Mutating a minibinder against a Streptomyces DUF6262 family protein

The target is a DUF6262 family protein from Streptomyces, possibly one domain of it: MTSSSQRTAQALRARSQRTEAGLVRIKSVVDQLAKSGAPITVAAVARQADVSRTFLYEHAEARNLVAEAILRARGLRARTDQPSTTRWRRPGVNAHSTPRRP

The 63-residue starting binder, our first template: NNNNKKTTKIILILILLRFIREMFRTLRRAASSGGGSEETRRELATAAVFIANIARDLEEEEA

All structures and outcomes here are computed predictions, and none has been tested by experiment.

Q: What does R18Q+A45W do?

A: It is predicted to weaken binding greatly. In the template, Arg18 forms a salt bridge with target Glu58, and Ala45 rests against target Leu71. The mutant has no reliable pose, so lost charge, added bulk or both could be responsible.

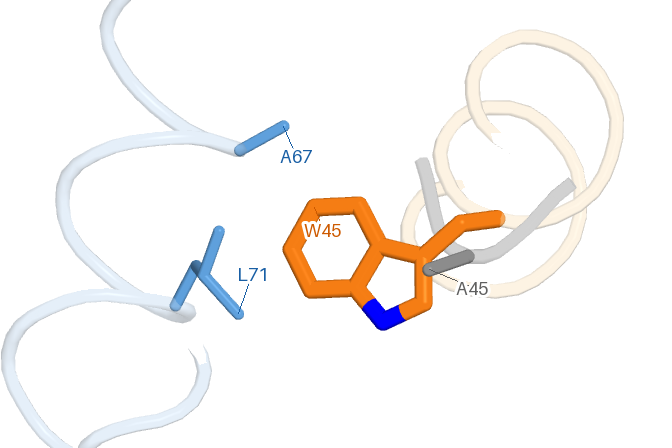
A45W near target Ala67 and Leu71, with the old side chain gray, the new one orange and target residues blue. Only one of the repeated predictions is pictured each time, with dashes for its possible hydrogen bonds; some don't hold up in repeat predictions, and the text doesn't count them.

Q: How does F50Y+N53F+D57V fare?

A: The model predicts a much less stable complex and cannot place the binder with confidence. The original residues all touch target Tyr57, Asn53 hydrogen-bonds to target Val42's backbone, and Asp57 pairs with target Arg53. Phenylalanine and valine cannot supply those polar side-chain bonds, which may contribute.

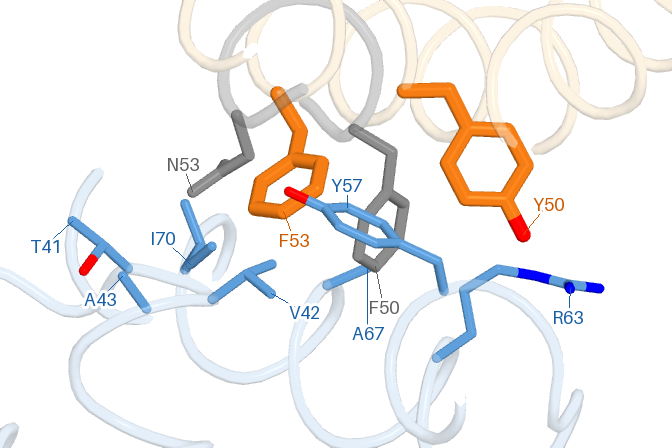
N53F and F50Y laid onto the template's pose, near target Val42, Tyr57 and Arg63.

Q: What about F19L+T46I+F50M?

A: This mutant is predicted to strengthen binding and becomes the template. Binder Met50 keeps phenylalanine's contacts with target Val42, Tyr57, Arg63, Val66 and Ala67. Binder Ile46 offers that alanine a greasier partner than threonine, while Leu19 leaves target Tyr57 and only grazes Arg63. Hydrophobic fit may improve, but this comparison credits no single mutation.

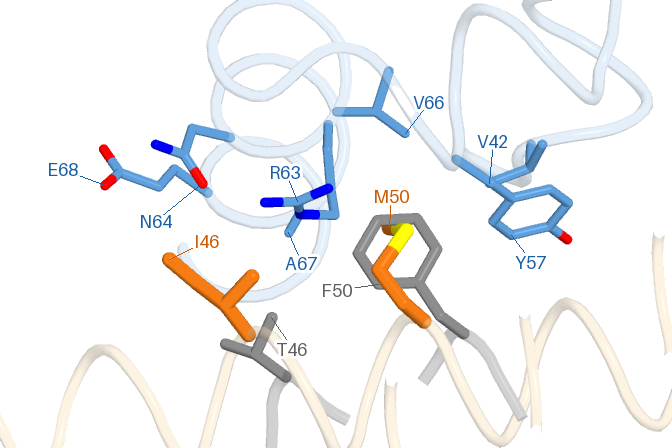
F50M and T46I near target Val42, Tyr57, Arg63 and Ala67.

Q: What happens with N53H?

A: Predicted binding weakens. Histidine still lies against target Val42 and Tyr57 but loses asparagine's hydrogen bond to the Val42 backbone, and binder Ile54 loses its backbone bond to Tyr57. A new salt bridge from binder Glu22 to target Arg63 apparently cannot compensate.

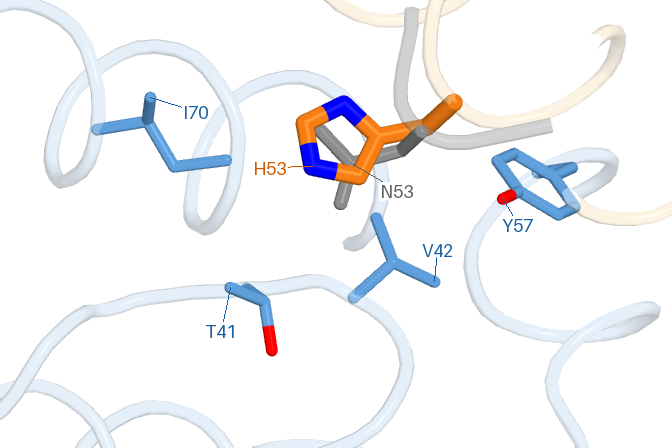
N53H beside target Val42 and Tyr57.

Q: And D57E?

A: It is predicted to destabilize the complex. Glutamate keeps the salt bridge to target Arg53 and the hydrogen bond to target Tyr57, but stops packing against Arg53, which also loses its bridge to binder Glu61. The longer side chain may disturb this charged cluster.

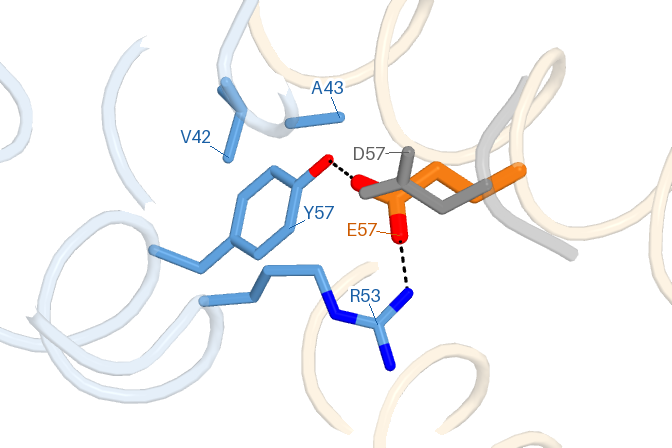
D57E beside target Arg53 and Tyr57.

Q: What comes of I54A?

A: The complex is predicted to be more stable, and the mutation is kept. Alanine preserves the packing and backbone hydrogen bond with target Tyr57. Binder Leu19 now reaches that ring and Arg18 settles against target Glu58, although other contacts lapse, including binder Leu12's with Tyr57. A smaller residue on the second helix may let the first sit better.

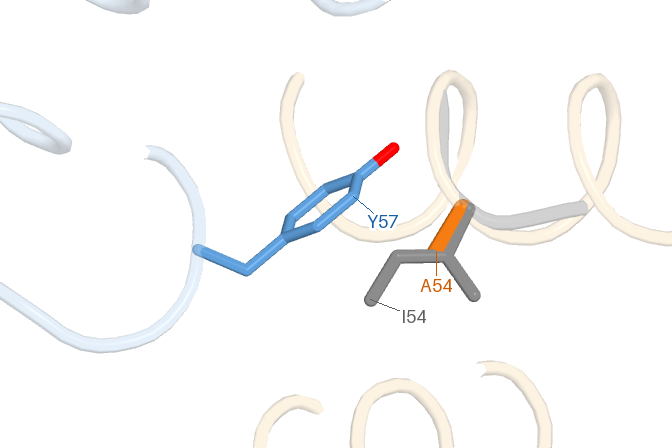
I54A beside target Tyr57.

Q: How does A45W+I46V+N53L compare?

A: Predicted binding is far weaker. Binder Trp45 and Val46 still meet target Leu71 and Ala67, respectively, but Leu53 cannot hydrogen-bond to target Val42, and Met50 loses touch with target Val42 and Ala67. The missing bond is a plausible contributor.

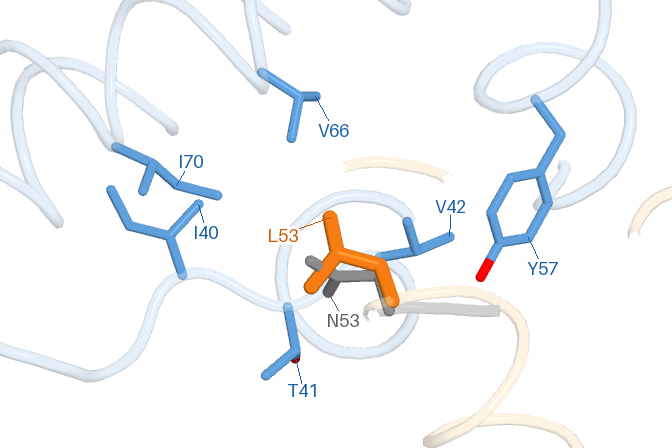
N53L near target Val42, Tyr57 and Ile70.

Q: What does I11S+I46W+D57M do?

A: It is predicted to destabilize the complex severely, leaving no trustworthy pose. In the template, Ile11 only brushes target Thr54, so likelier causes are tryptophan crowding target Ala67 or methionine removing aspartate's polar bonds to target Arg53 and Tyr57.

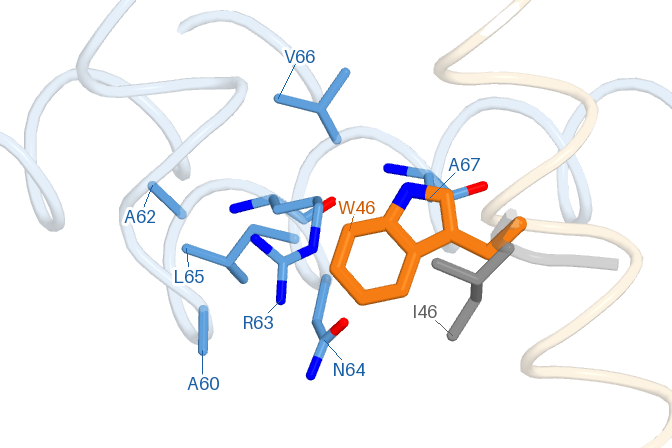
I46W laid onto the template's pose, near target Arg63, Asn64 and Ala67.

Q: What about L12V+E22L+A54G?

A: Binding is predicted to weaken sharply. Binder Gly54 retains the backbone bond to target Tyr57 but no longer packs against it, and neither does Asn53. Binder Val12 gives up leucine's contact with target Arg53, and Leu22 hardly reaches target Arg63. Thinner packing around the tyrosine, or glycine's tendency to loosen helices, may contribute.

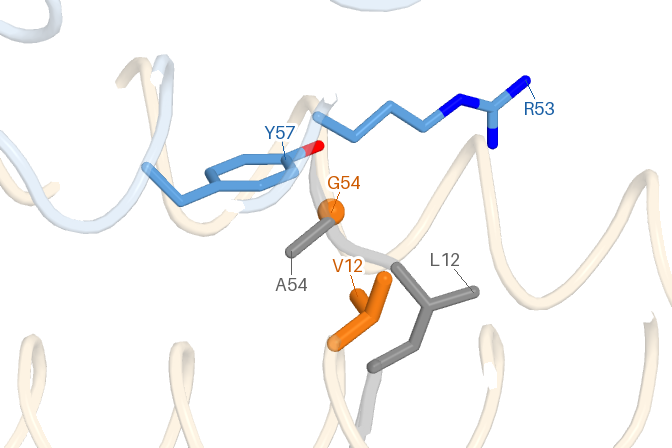
L12V and A54G near target Arg53 and Tyr57.

Q: What does N53L do alone?

A: It is predicted to weaken binding, though less than alongside A45W+I46V. Leucine touches target Val42 and Ile70 but, like histidine, lacks the bond to the Val42 backbone. Together these single mutants suggest that asparagine's amide matters more than extra hydrophobic surface.

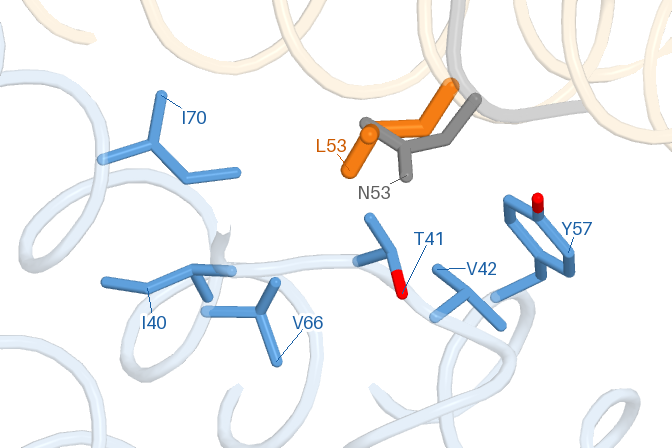
N53L beside target Val42, Tyr57 and Ile70.

Q: How does E61R fare?

A: The prediction is a less stable complex. Binder Glu61, near the end of the second helix, only skims target Arg53 in this template. Arginine puts a positive charge close to it, probably turning a loose attraction into repulsion.

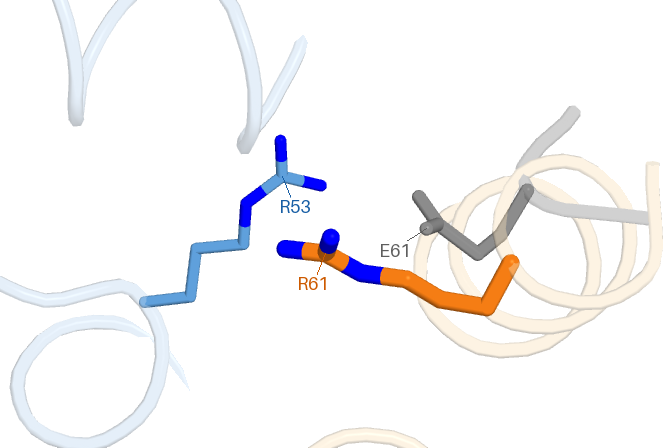
E61R near target Arg53.

Q: And R18K?

A: Predicted binding is about the same, so the template stays. Lysine loses arginine's packing against target Glu58 but keeps the salt bridge, suggesting that either positive side chain serves.

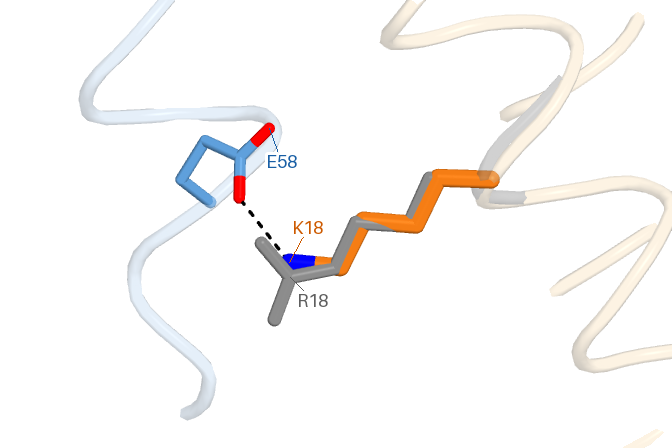
R18K beside target Glu58.

Q: What happens with R56N?

A: Predicted stability is essentially unchanged, and the mutation is not kept. Binder Arg56 only grazes target Thr41, so there seems little to lose. Asparagine makes no lasting contact, while binder Glu61 regains its bridge to target Arg53.

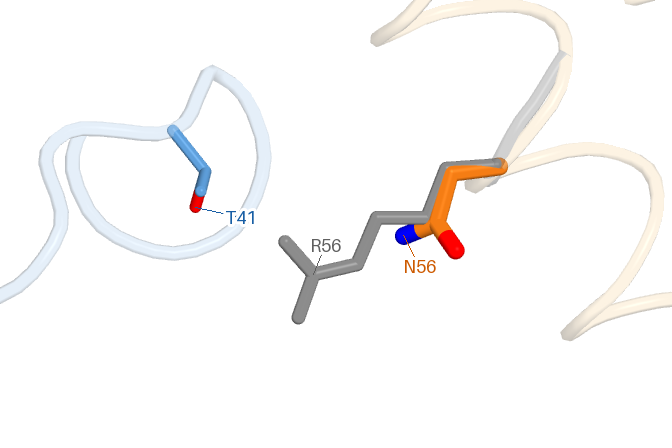
R56N near target Thr41.

Q: What does M50F do?

A: Restoring phenylalanine is predicted to weaken binding. The ring keeps methionine's partners and adds target Val66, but binder Ala45, Val49 and Arg18 lose packing against target Leu71, Ala67 and Glu58, respectively. Flexible methionine may fill this central spot without displacing other contacts.

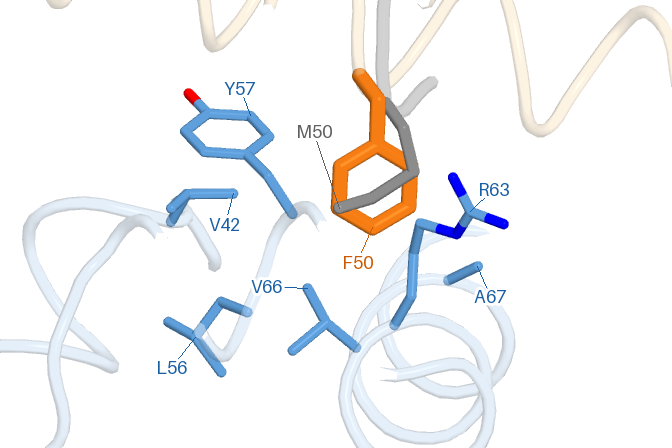
M50F among target Val42, Tyr57, Arg63, Val66 and Ala67.

Q: What about R56M?

A: Predicted binding holds steady, and the template is retained. Like asparagine, methionine finds no consistent partner, so this position looks peripheral. Binder Glu61 again pairs with target Arg53, without evident benefit.

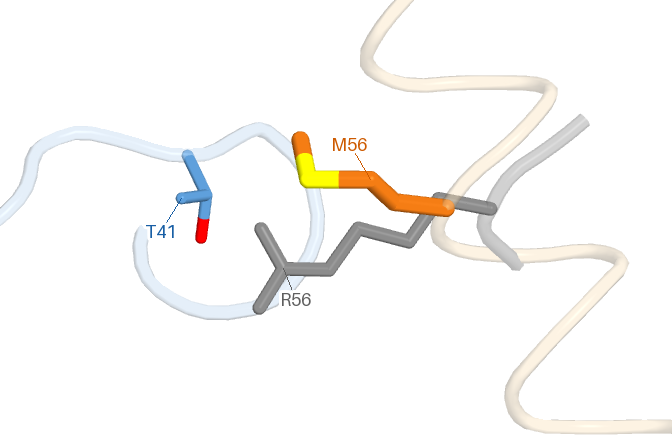
R56M near target Thr41.

Q: How does T8R+E22R compare?

A: It is predicted to stabilize the complex and becomes the template. On the binder's first helix, Thr8 scarcely touches target Arg53 and Glu22 has no regular partner. Now Arg8 sits near target Arg53 and Arg22 lies against target Arg63, pairings that would normally repel. Binder Glu61 regains its salt bridge, but that also happens in mutants that do not improve. The contacts do not readily explain this gain, and neither mutation is tested alone.

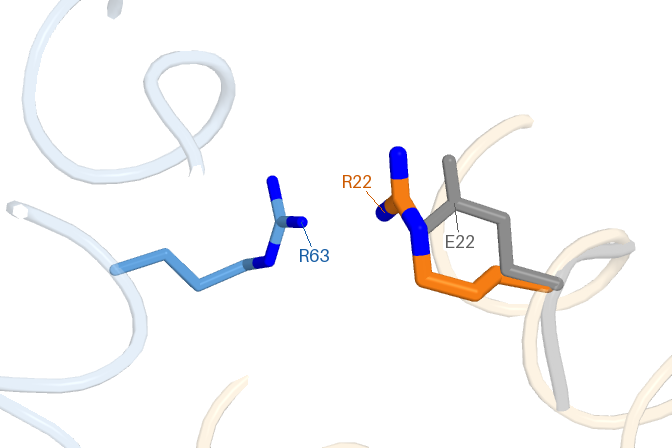
E22R beside target Arg63.

Q: What comes of K5R+E39A?

A: There is no appreciable change in predicted binding, so neither is kept. Both binder positions, one on each helix, lack persistent contact with the target before and after.

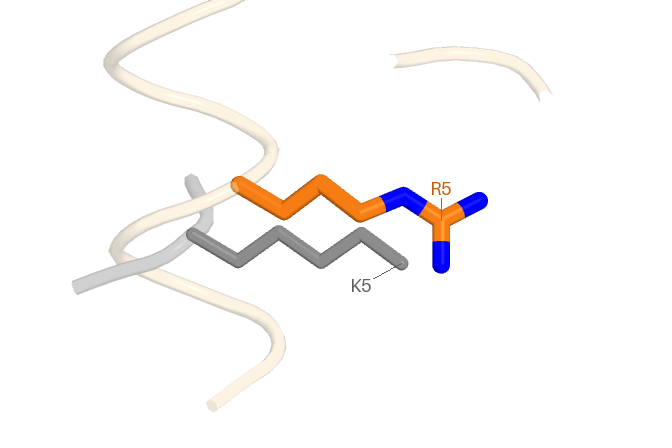
K5R, with no target residue close enough to draw.

Q: And T7R?

A: The complex is predicted to be about as stable, and the template stands. Neither threonine nor arginine engages the target from this spot early in the binder's first helix.

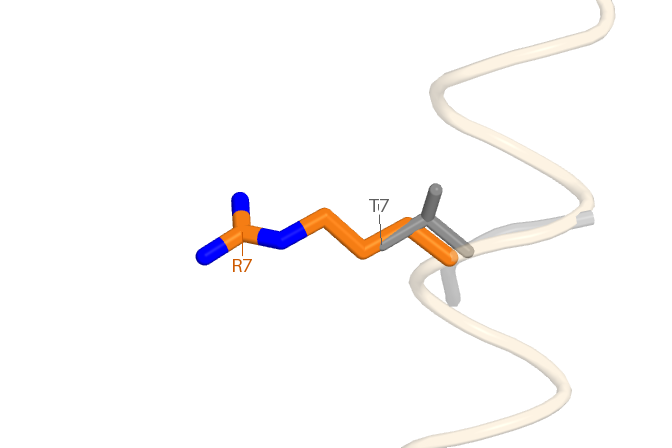
T7R, with no target residue near enough to show.

The best design carries T8R+F19L+E22R+T46I+F50M+I54A. Its interface is modelled with confidence, and it is predicted to bind far more strongly than the starting binder.

Its sequence: NNNNKKTRKIILILILLRLIRRMFRTLRRAASSGGGSEETRRELAIAAVMIANAARDLEEEEA

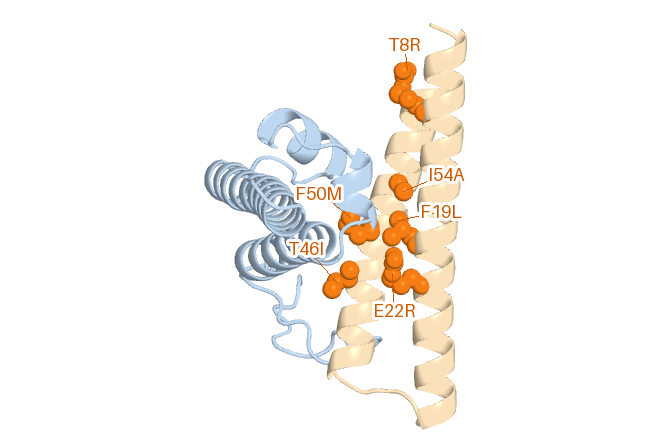
The whole final complex, target pale blue and binder pale orange, with side chains that differ from the start as orange spheres.

The predictions favor a binder whose second helix covers target Val42, Tyr57, Ala67, Ile70 and Leu71 with small to medium hydrophobic residues: Ala45, Ile46, Val49, Met50 and Ala54. Single mutants support methionine over phenylalanine at 50, alanine over isoleucine at 54, and asparagine at 53, where it bonds to the target backbone. From the first helix, binder Ile15 and Leu19 also meet target Tyr57.

Around this core, they favor the short acid Asp57 bonding to target Tyr57, Glu61 facing target Arg53, and arginine or lysine at 18 facing target Glu58. Binder Arg42 pairs with target Glu68 but is never varied. Binder Arg8 and Arg22 are favored together for unclear reasons, while positions 5, 7, 39 and 56 tolerate the mutations tried.

The predictions argue against histidine or leucine at binder position 53, glutamate at 57 and arginine at 61. Tryptophan at 45 or 46, glycine at 54, glutamine at 18 and hydrophobic residues at 57 also look risky, though they appear only alongside other mutations.